# Designing a minibinder against thioredoxin

The target is thioredoxin from Sporolactobacillus laevolacticus.

Target sequence: MKAIETTEQFQQLISSPKTIMVKFETNWCPDCKRLNMYIDDIIKDFDFEWYSNDRDQFPKLGEDYQVLGIPSLLAFKNGEKIAHLRADDQTPDDIRAYLNTIEA

Starting binder sequence: SLYYEDPFDPRFLRDALYDFARENGISVRAARSRRYRREFRDYVYKKAYERGLGEELMRYSPRERQRALERFRRDYLR

Here is the predicted structure of the unmutated complex.
Amino acid sequence: MKAIETTEQFQQLISSPKTIMVKFETNWCPDCKRLNMYIDDIIKDFDFEWYSNDRDQFPKLGEDYQVLGIPSLLAFKNGEKIAHLRADDQTPDDIRAYLNTIEA
Amino acid sequence: SLYYEDPFDPRFLRDALYDFARENGISVRAARSRRYRREFRDYVYKKAYERGLGEELMRYSPRERQRALERFRRDYLR
Repeated sequence: MKAIETTEQFQQLISSPKTIMVKFETNWCPDCKRLNMYIDDIIKDFDFEWYSNDRDQFPKLGEDYQVLGIPSLLAFKNGEKIAHLRADDQTPDDIRAYLNTIEA
Repeated sequence: SLYYEDPFDPRFLRDALYDFARENGISVRAARSRRYRREFRDYVYKKAYERGLGEELMRYSPRERQRALERFRRDYLR
């Protein structure tokens, strides 16, 4: 999963007509570590582009899109947030259900 | 060794609270208010991670961590 390196890159990515998934996280977050243990096995079954965003590196992005908890899985299309899941206490089945509601 | 390797040990949390207040230029009273509850929680997680207690944090569910921090805040005020 590629990391967001600049806020300009983020703005360009989310302007895509295809759905772009962004995982908001930090390296010290215990729930992020738990999610990262299984999320790659889940997302390979879906046709989305995925990026990770370090909330500490880009705090304004989290503020702009109301990321109140981490990890959070946000979907973007045509420059707009089209879906949002706070994933700190979700099961793998919950994550699959969420992704099934989001079409490319 | 569990109690001093526990990120929710009251002594660890007290030190984290004072450090959090100092680093953010606020009083300890403000630091333990509801206004800074999430920022203090994140600070505790970060400090625990830096001390190699990441696995110990993962042993707790999110609800268990929330309850531990609520107990600390309640008991600290006494």

All structures and binding changes here are computed predictions, not laboratory measurements.

## Helices 3 and 5 of the binder

Problem 1. In the starting design, our reference, Y45 on helix 3 rests against target W28 and P30. What is the expected effect of Y45I?

Solution. It is expected to diminish binding greatly, and no reliable bound structure emerges. Isoleucine probably cannot cover these target rings as a broad aromatic face does.

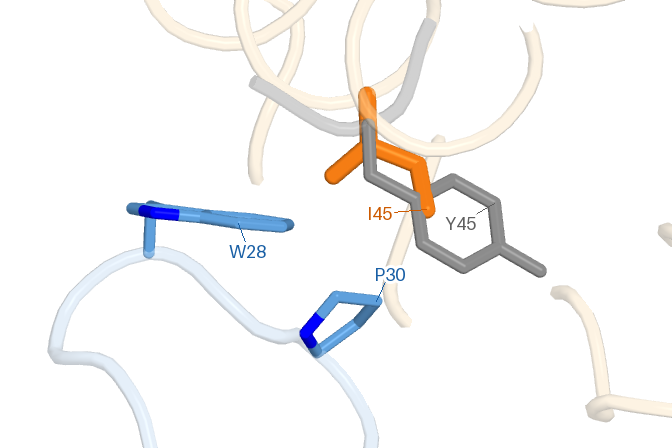
Y45I beside target W28 and P30, with the old side chain gray, the new one orange and target residues blue. Dashes in these pictures mark polar contacts in a single prediction; the text counts only contacts that most of the models share.

Problem 2. Binder P62, on helix 5, touches target D89. Does the P62F variant bind more tightly or more loosely than the reference?

Solution. More tightly, by prediction. Phenylalanine reaches target D88 as well as D89, probably burying more of that loop. P62F joins the reference.

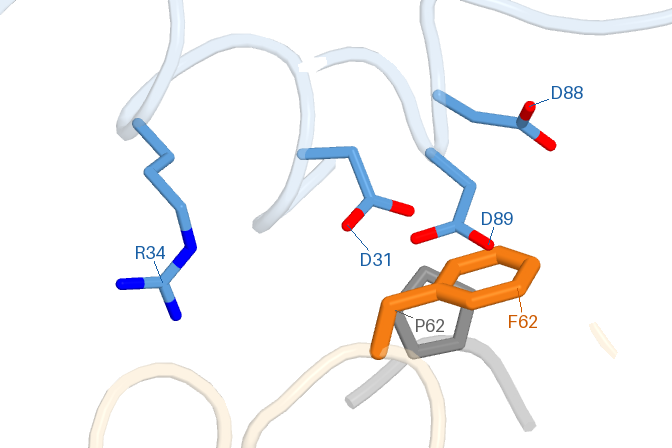
P62F with target D31, R34, D88 and D89.

Problem 3. Binder F62 lies against target D88 and D89. What is F62Y likely to do?

Solution. Likely nothing much. Tyrosine keeps the packing and hydrogen-bonds to target D88, but that bond may only replace one with water. F62 stays.

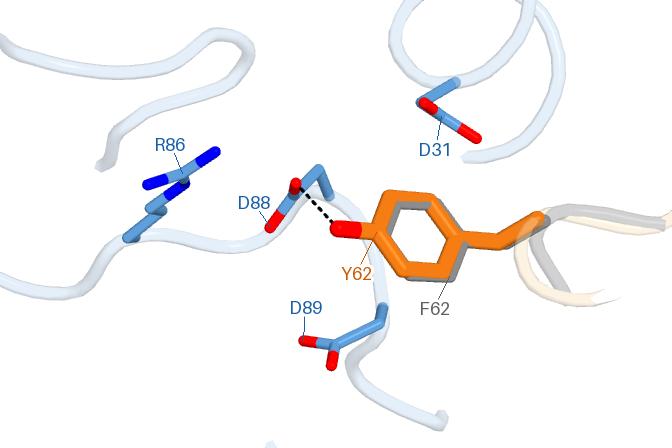
F62Y with target D31, R86, D88 and D89.

## Around target W28 and the P30 helix

Problem 4. Binder M58, on helix 4, contacts target P30, K33 and R34, with a backbone hydrogen bond to R34. Imagine the reference with M58D: how would affinity compare?

Solution. Predicted affinity is far lower, with no dependable placement on the target. Despite the positive charges nearby, the site seems to need nonpolar packing, which short, charged aspartate cannot supply.

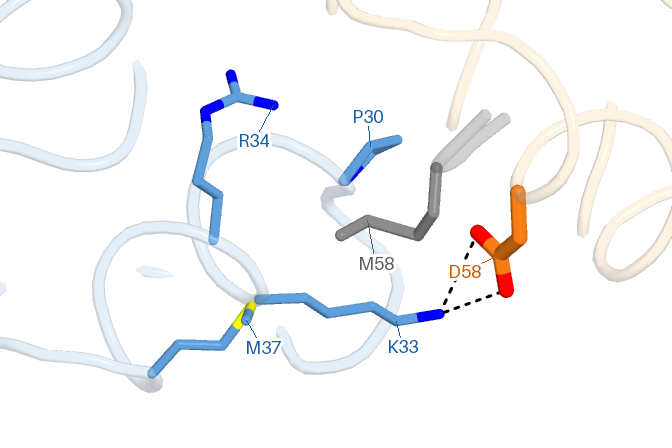
M58D with target P30, K33, R34 and M37.

Problem 5. Binder R65, on helix 5, touches target P30 and forms a salt bridge with D31, close to the like-charged R34. Evaluate the effect of R65Y.

Solution. Computed affinity decreases sharply, and the binding mode is uncertain. Losing the salt bridge probably outweighs any relief from repulsion.

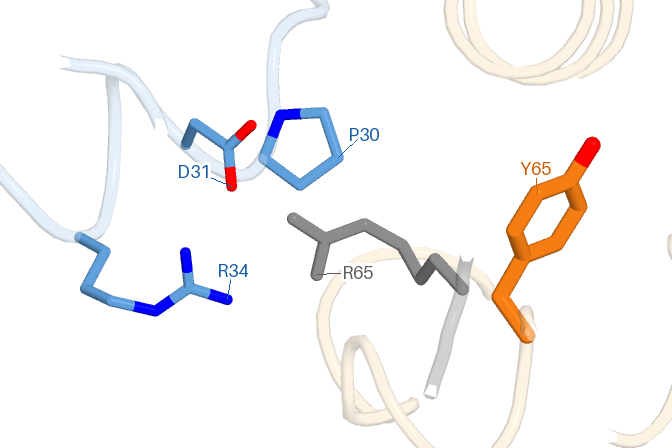
R65Y with target P30, D31 and R34.

Problem 6. Binder M58 still covers target P30, K33 and R34. Briefly: M58H and binding?

Solution. It severely impairs predicted binding, leaving no trustworthy complex. Histidine, like aspartate, may be too polar here.

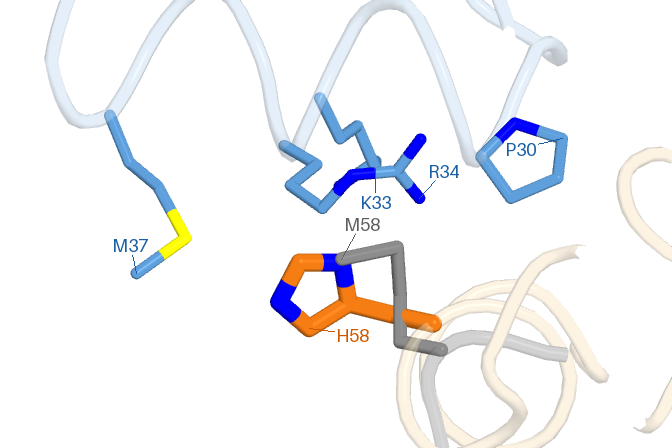
M58H with target P30, K33, R34 and M37.

Problem 7. Binder K46, on helix 3, lies along target W28 and pairs with D56. What effect is expected of K46M?

Solution. It is expected to diminish binding. Methionine keeps the contact with target W28 but loses the salt bridge, the likely cause. Binder Y49 also loses touch with target N27.

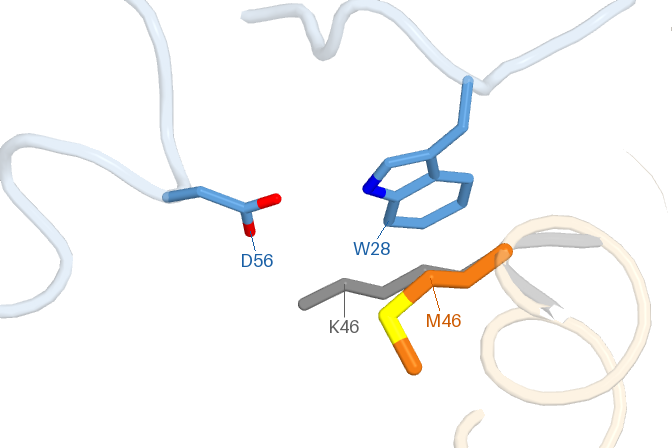
K46M with target W28 and D56.

Problem 8. Binder R65 sits by target P30, between acidic D31 and basic R34. Does R65E bind more tightly or more loosely?

Solution. Far more loosely in the model, which finds no convincing arrangement. Glutamate could complement target R34 but would repel D31. Taken with R65Y, this suggests that pairing with D31 matters more.

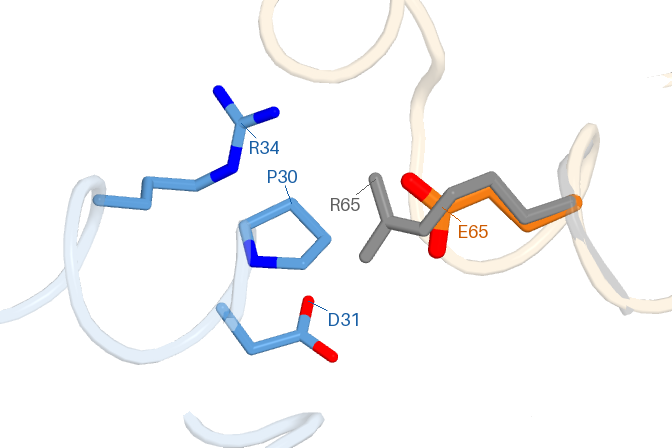
R65E laid onto the reference's pose, with target P30, D31 and R34.

Problem 9. Binder Y49, on helix 3, meets target N27, W28 and K33. What is Y49F likely to do?

Solution. Likely very little. Phenylalanine gives up target N27 but keeps W28 and K33, so the hydroxyl appears dispensable. Y49 stays.

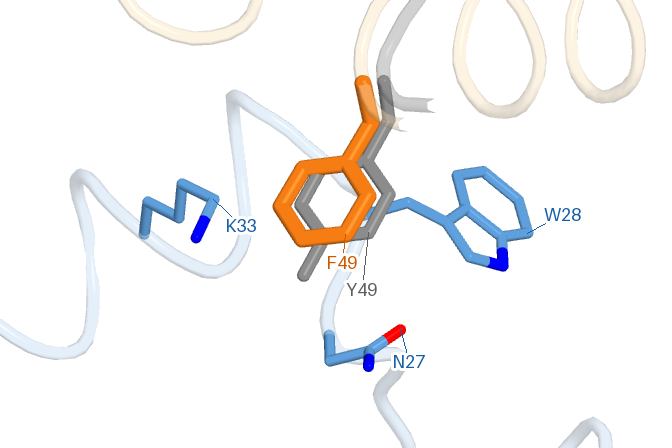
Y49F with target N27, W28 and K33.

Problem 10. Binder D42, on helix 3, touches target W28 and forms a salt bridge with R55. Imagine the reference with D42P: how would affinity compare?

Solution. Modelled affinity is far lower, and the binder has no well-defined position. Proline removes the charge and, lacking a backbone NH, may distort the helix; this step cannot separate the two effects.

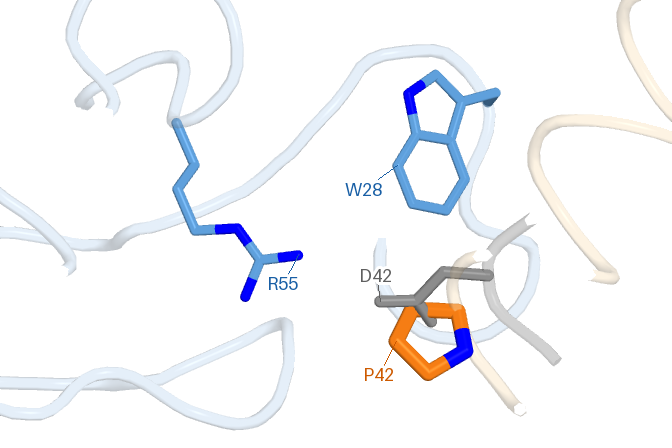
D42P with target W28 and R55.

Problem 11. Binder M58 spans target P30, K33 and R34. Evaluate the effect of M58F.

Solution. Predicted affinity increases. Phenylalanine leaves target P30 but reaches M37, keeping K33, R34 and the backbone hydrogen bond. Binder E55 also gains a salt bridge with target K33. The nonpolar ring probably suits methionine and the hydrocarbon stems of the basic residues. M58F joins the reference.

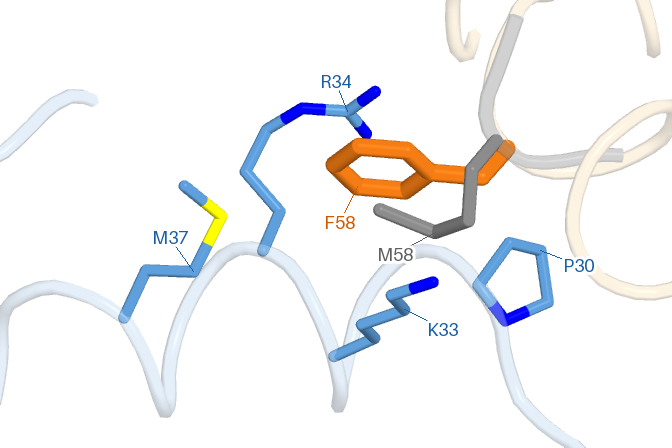
M58F with target P30, K33, R34 and M37.

Problem 12. Binder F58 nestles against target K33, R34 and M37. Briefly: F58Y and binding?

Solution. It impairs predicted binding. Tyrosine retains target K33 and R34 but loses M37, perhaps because its hydroxyl fits poorly beside that nonpolar side chain. F58 stays.

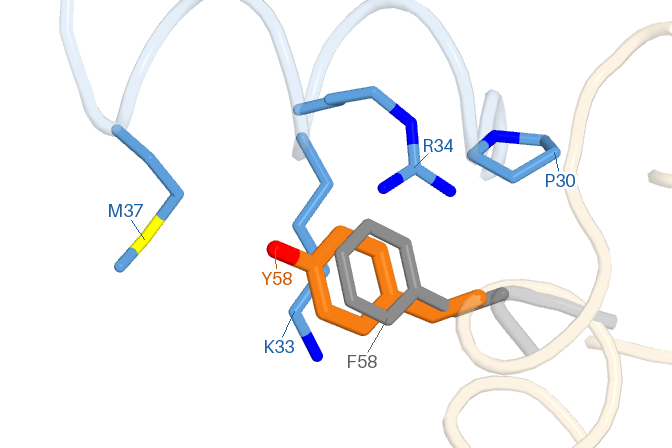
F58Y with target P30, K33, R34 and M37.

## Near target L68 and R86, and the P30 helix

Problem 13. In the reference, binder R38 on helix 3 only grazes target L68 and R86. What is the expected effect of R38K?

Solution. No real effect is expected. Lysine packs against target L68 but approaches the positive R55, so a small gain and a small cost may cancel. R38 stays.

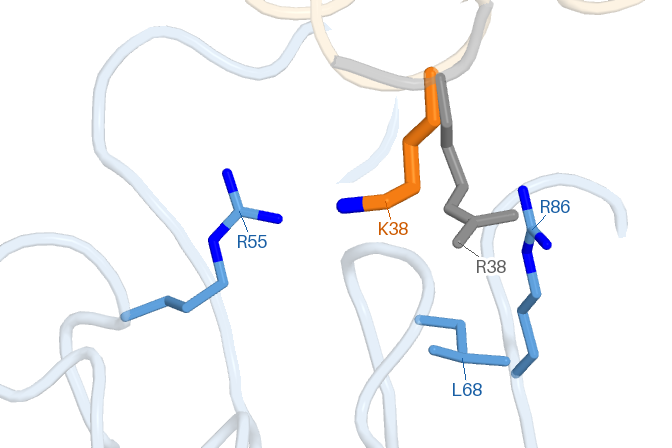
R38K with target R55, L68 and R86.

Problem 14. Binder R41, on helix 3, lies near the like-charged target R86. Does R41Y bind more tightly or more loosely?

Solution. Neither; it is predicted to bind about as well. Tyrosine makes no lasting target contact, while binder Y49 loses target N27 and binder L57 loses target P30. Those losses may offset the relieved repulsion, or it may simply be mild. R41 stays.

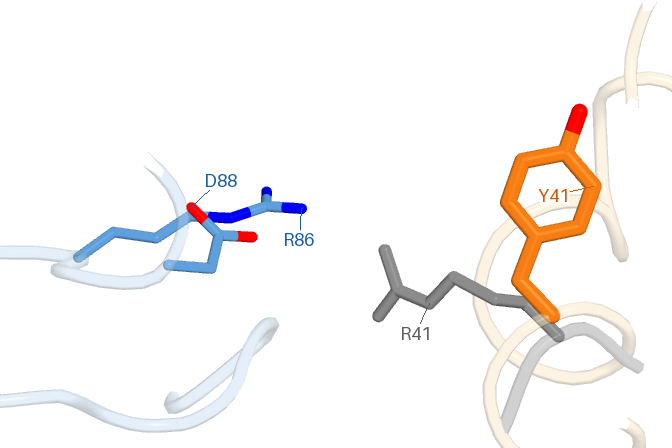
R41Y with target R86 and D88.

Problem 15. Binder D42 still touches target W28 and pairs with R55. What is D42W likely to do?

Solution. Likely enhance binding. Tryptophan packs against target W28, R55, L68, G69 and I70, and this broad contact apparently outweighs the lost salt bridge. Binder F58 also regains target P30, and binder F62 reaches target D31. The D42P result therefore probably reflects proline's backbone effect or small size more than lost charge. D42W joins the reference.

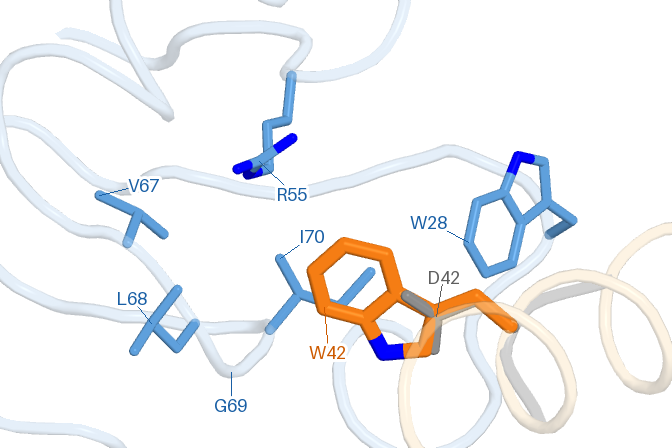
D42W with target W28, R55, V67, L68, G69 and I70.

Problem 16. Binder F58 now covers target P30, K33, R34 and M37. Imagine the reference with F58W: how would affinity compare?

Solution. Predicted affinity is lower. Tryptophan touches the same residues and keeps the backbone hydrogen bond, so the contacts do not explain the loss. Its bulk or polar NH may fit less well. F58 stays.

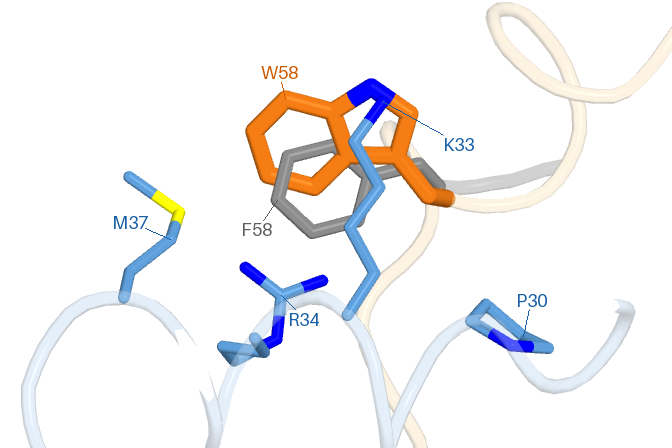
F58W with target P30, K33, R34 and M37.

## The whole interface

The best design carries P62F, M58F and D42W. It is predicted to bind far better than the starting design, with a confidently modelled interface.

Final binder sequence: SLYYEDPFDPRFLRDALYDFARENGISVRAARSRRYRREFRWYVYKKAYERGLGEELFRYSFRERQRALERFRRDYLR

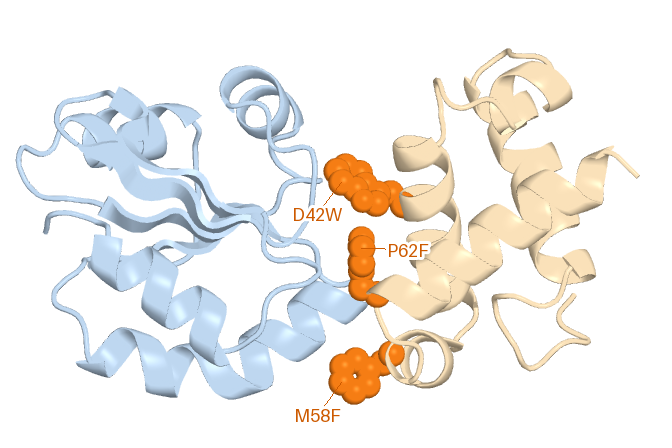
The final complex, with the target pale blue, the binder pale orange and side chains that differ from the start as orange spheres.

The predictions favor aromatic packing around target W28 and P30, supported by salt bridges. On the binder, they favor tryptophan at 42 to reach the target's L68–I70 loop, tyrosine at 45 over target W28 and P30, and phenylalanine at 58 against target K33, R34 and M37. Either phenylalanine or tyrosine serves at 49 and 62. Binder K46 and R65 are best kept, facing target D56 and D31, while positions 38 and 41 tolerate the edits tried.

The predictions argue against proline at binder position 42, isoleucine at 45, removing the positive charge at 46 or 65, and anything at 58 that is more polar or bulkier than phenylalanine.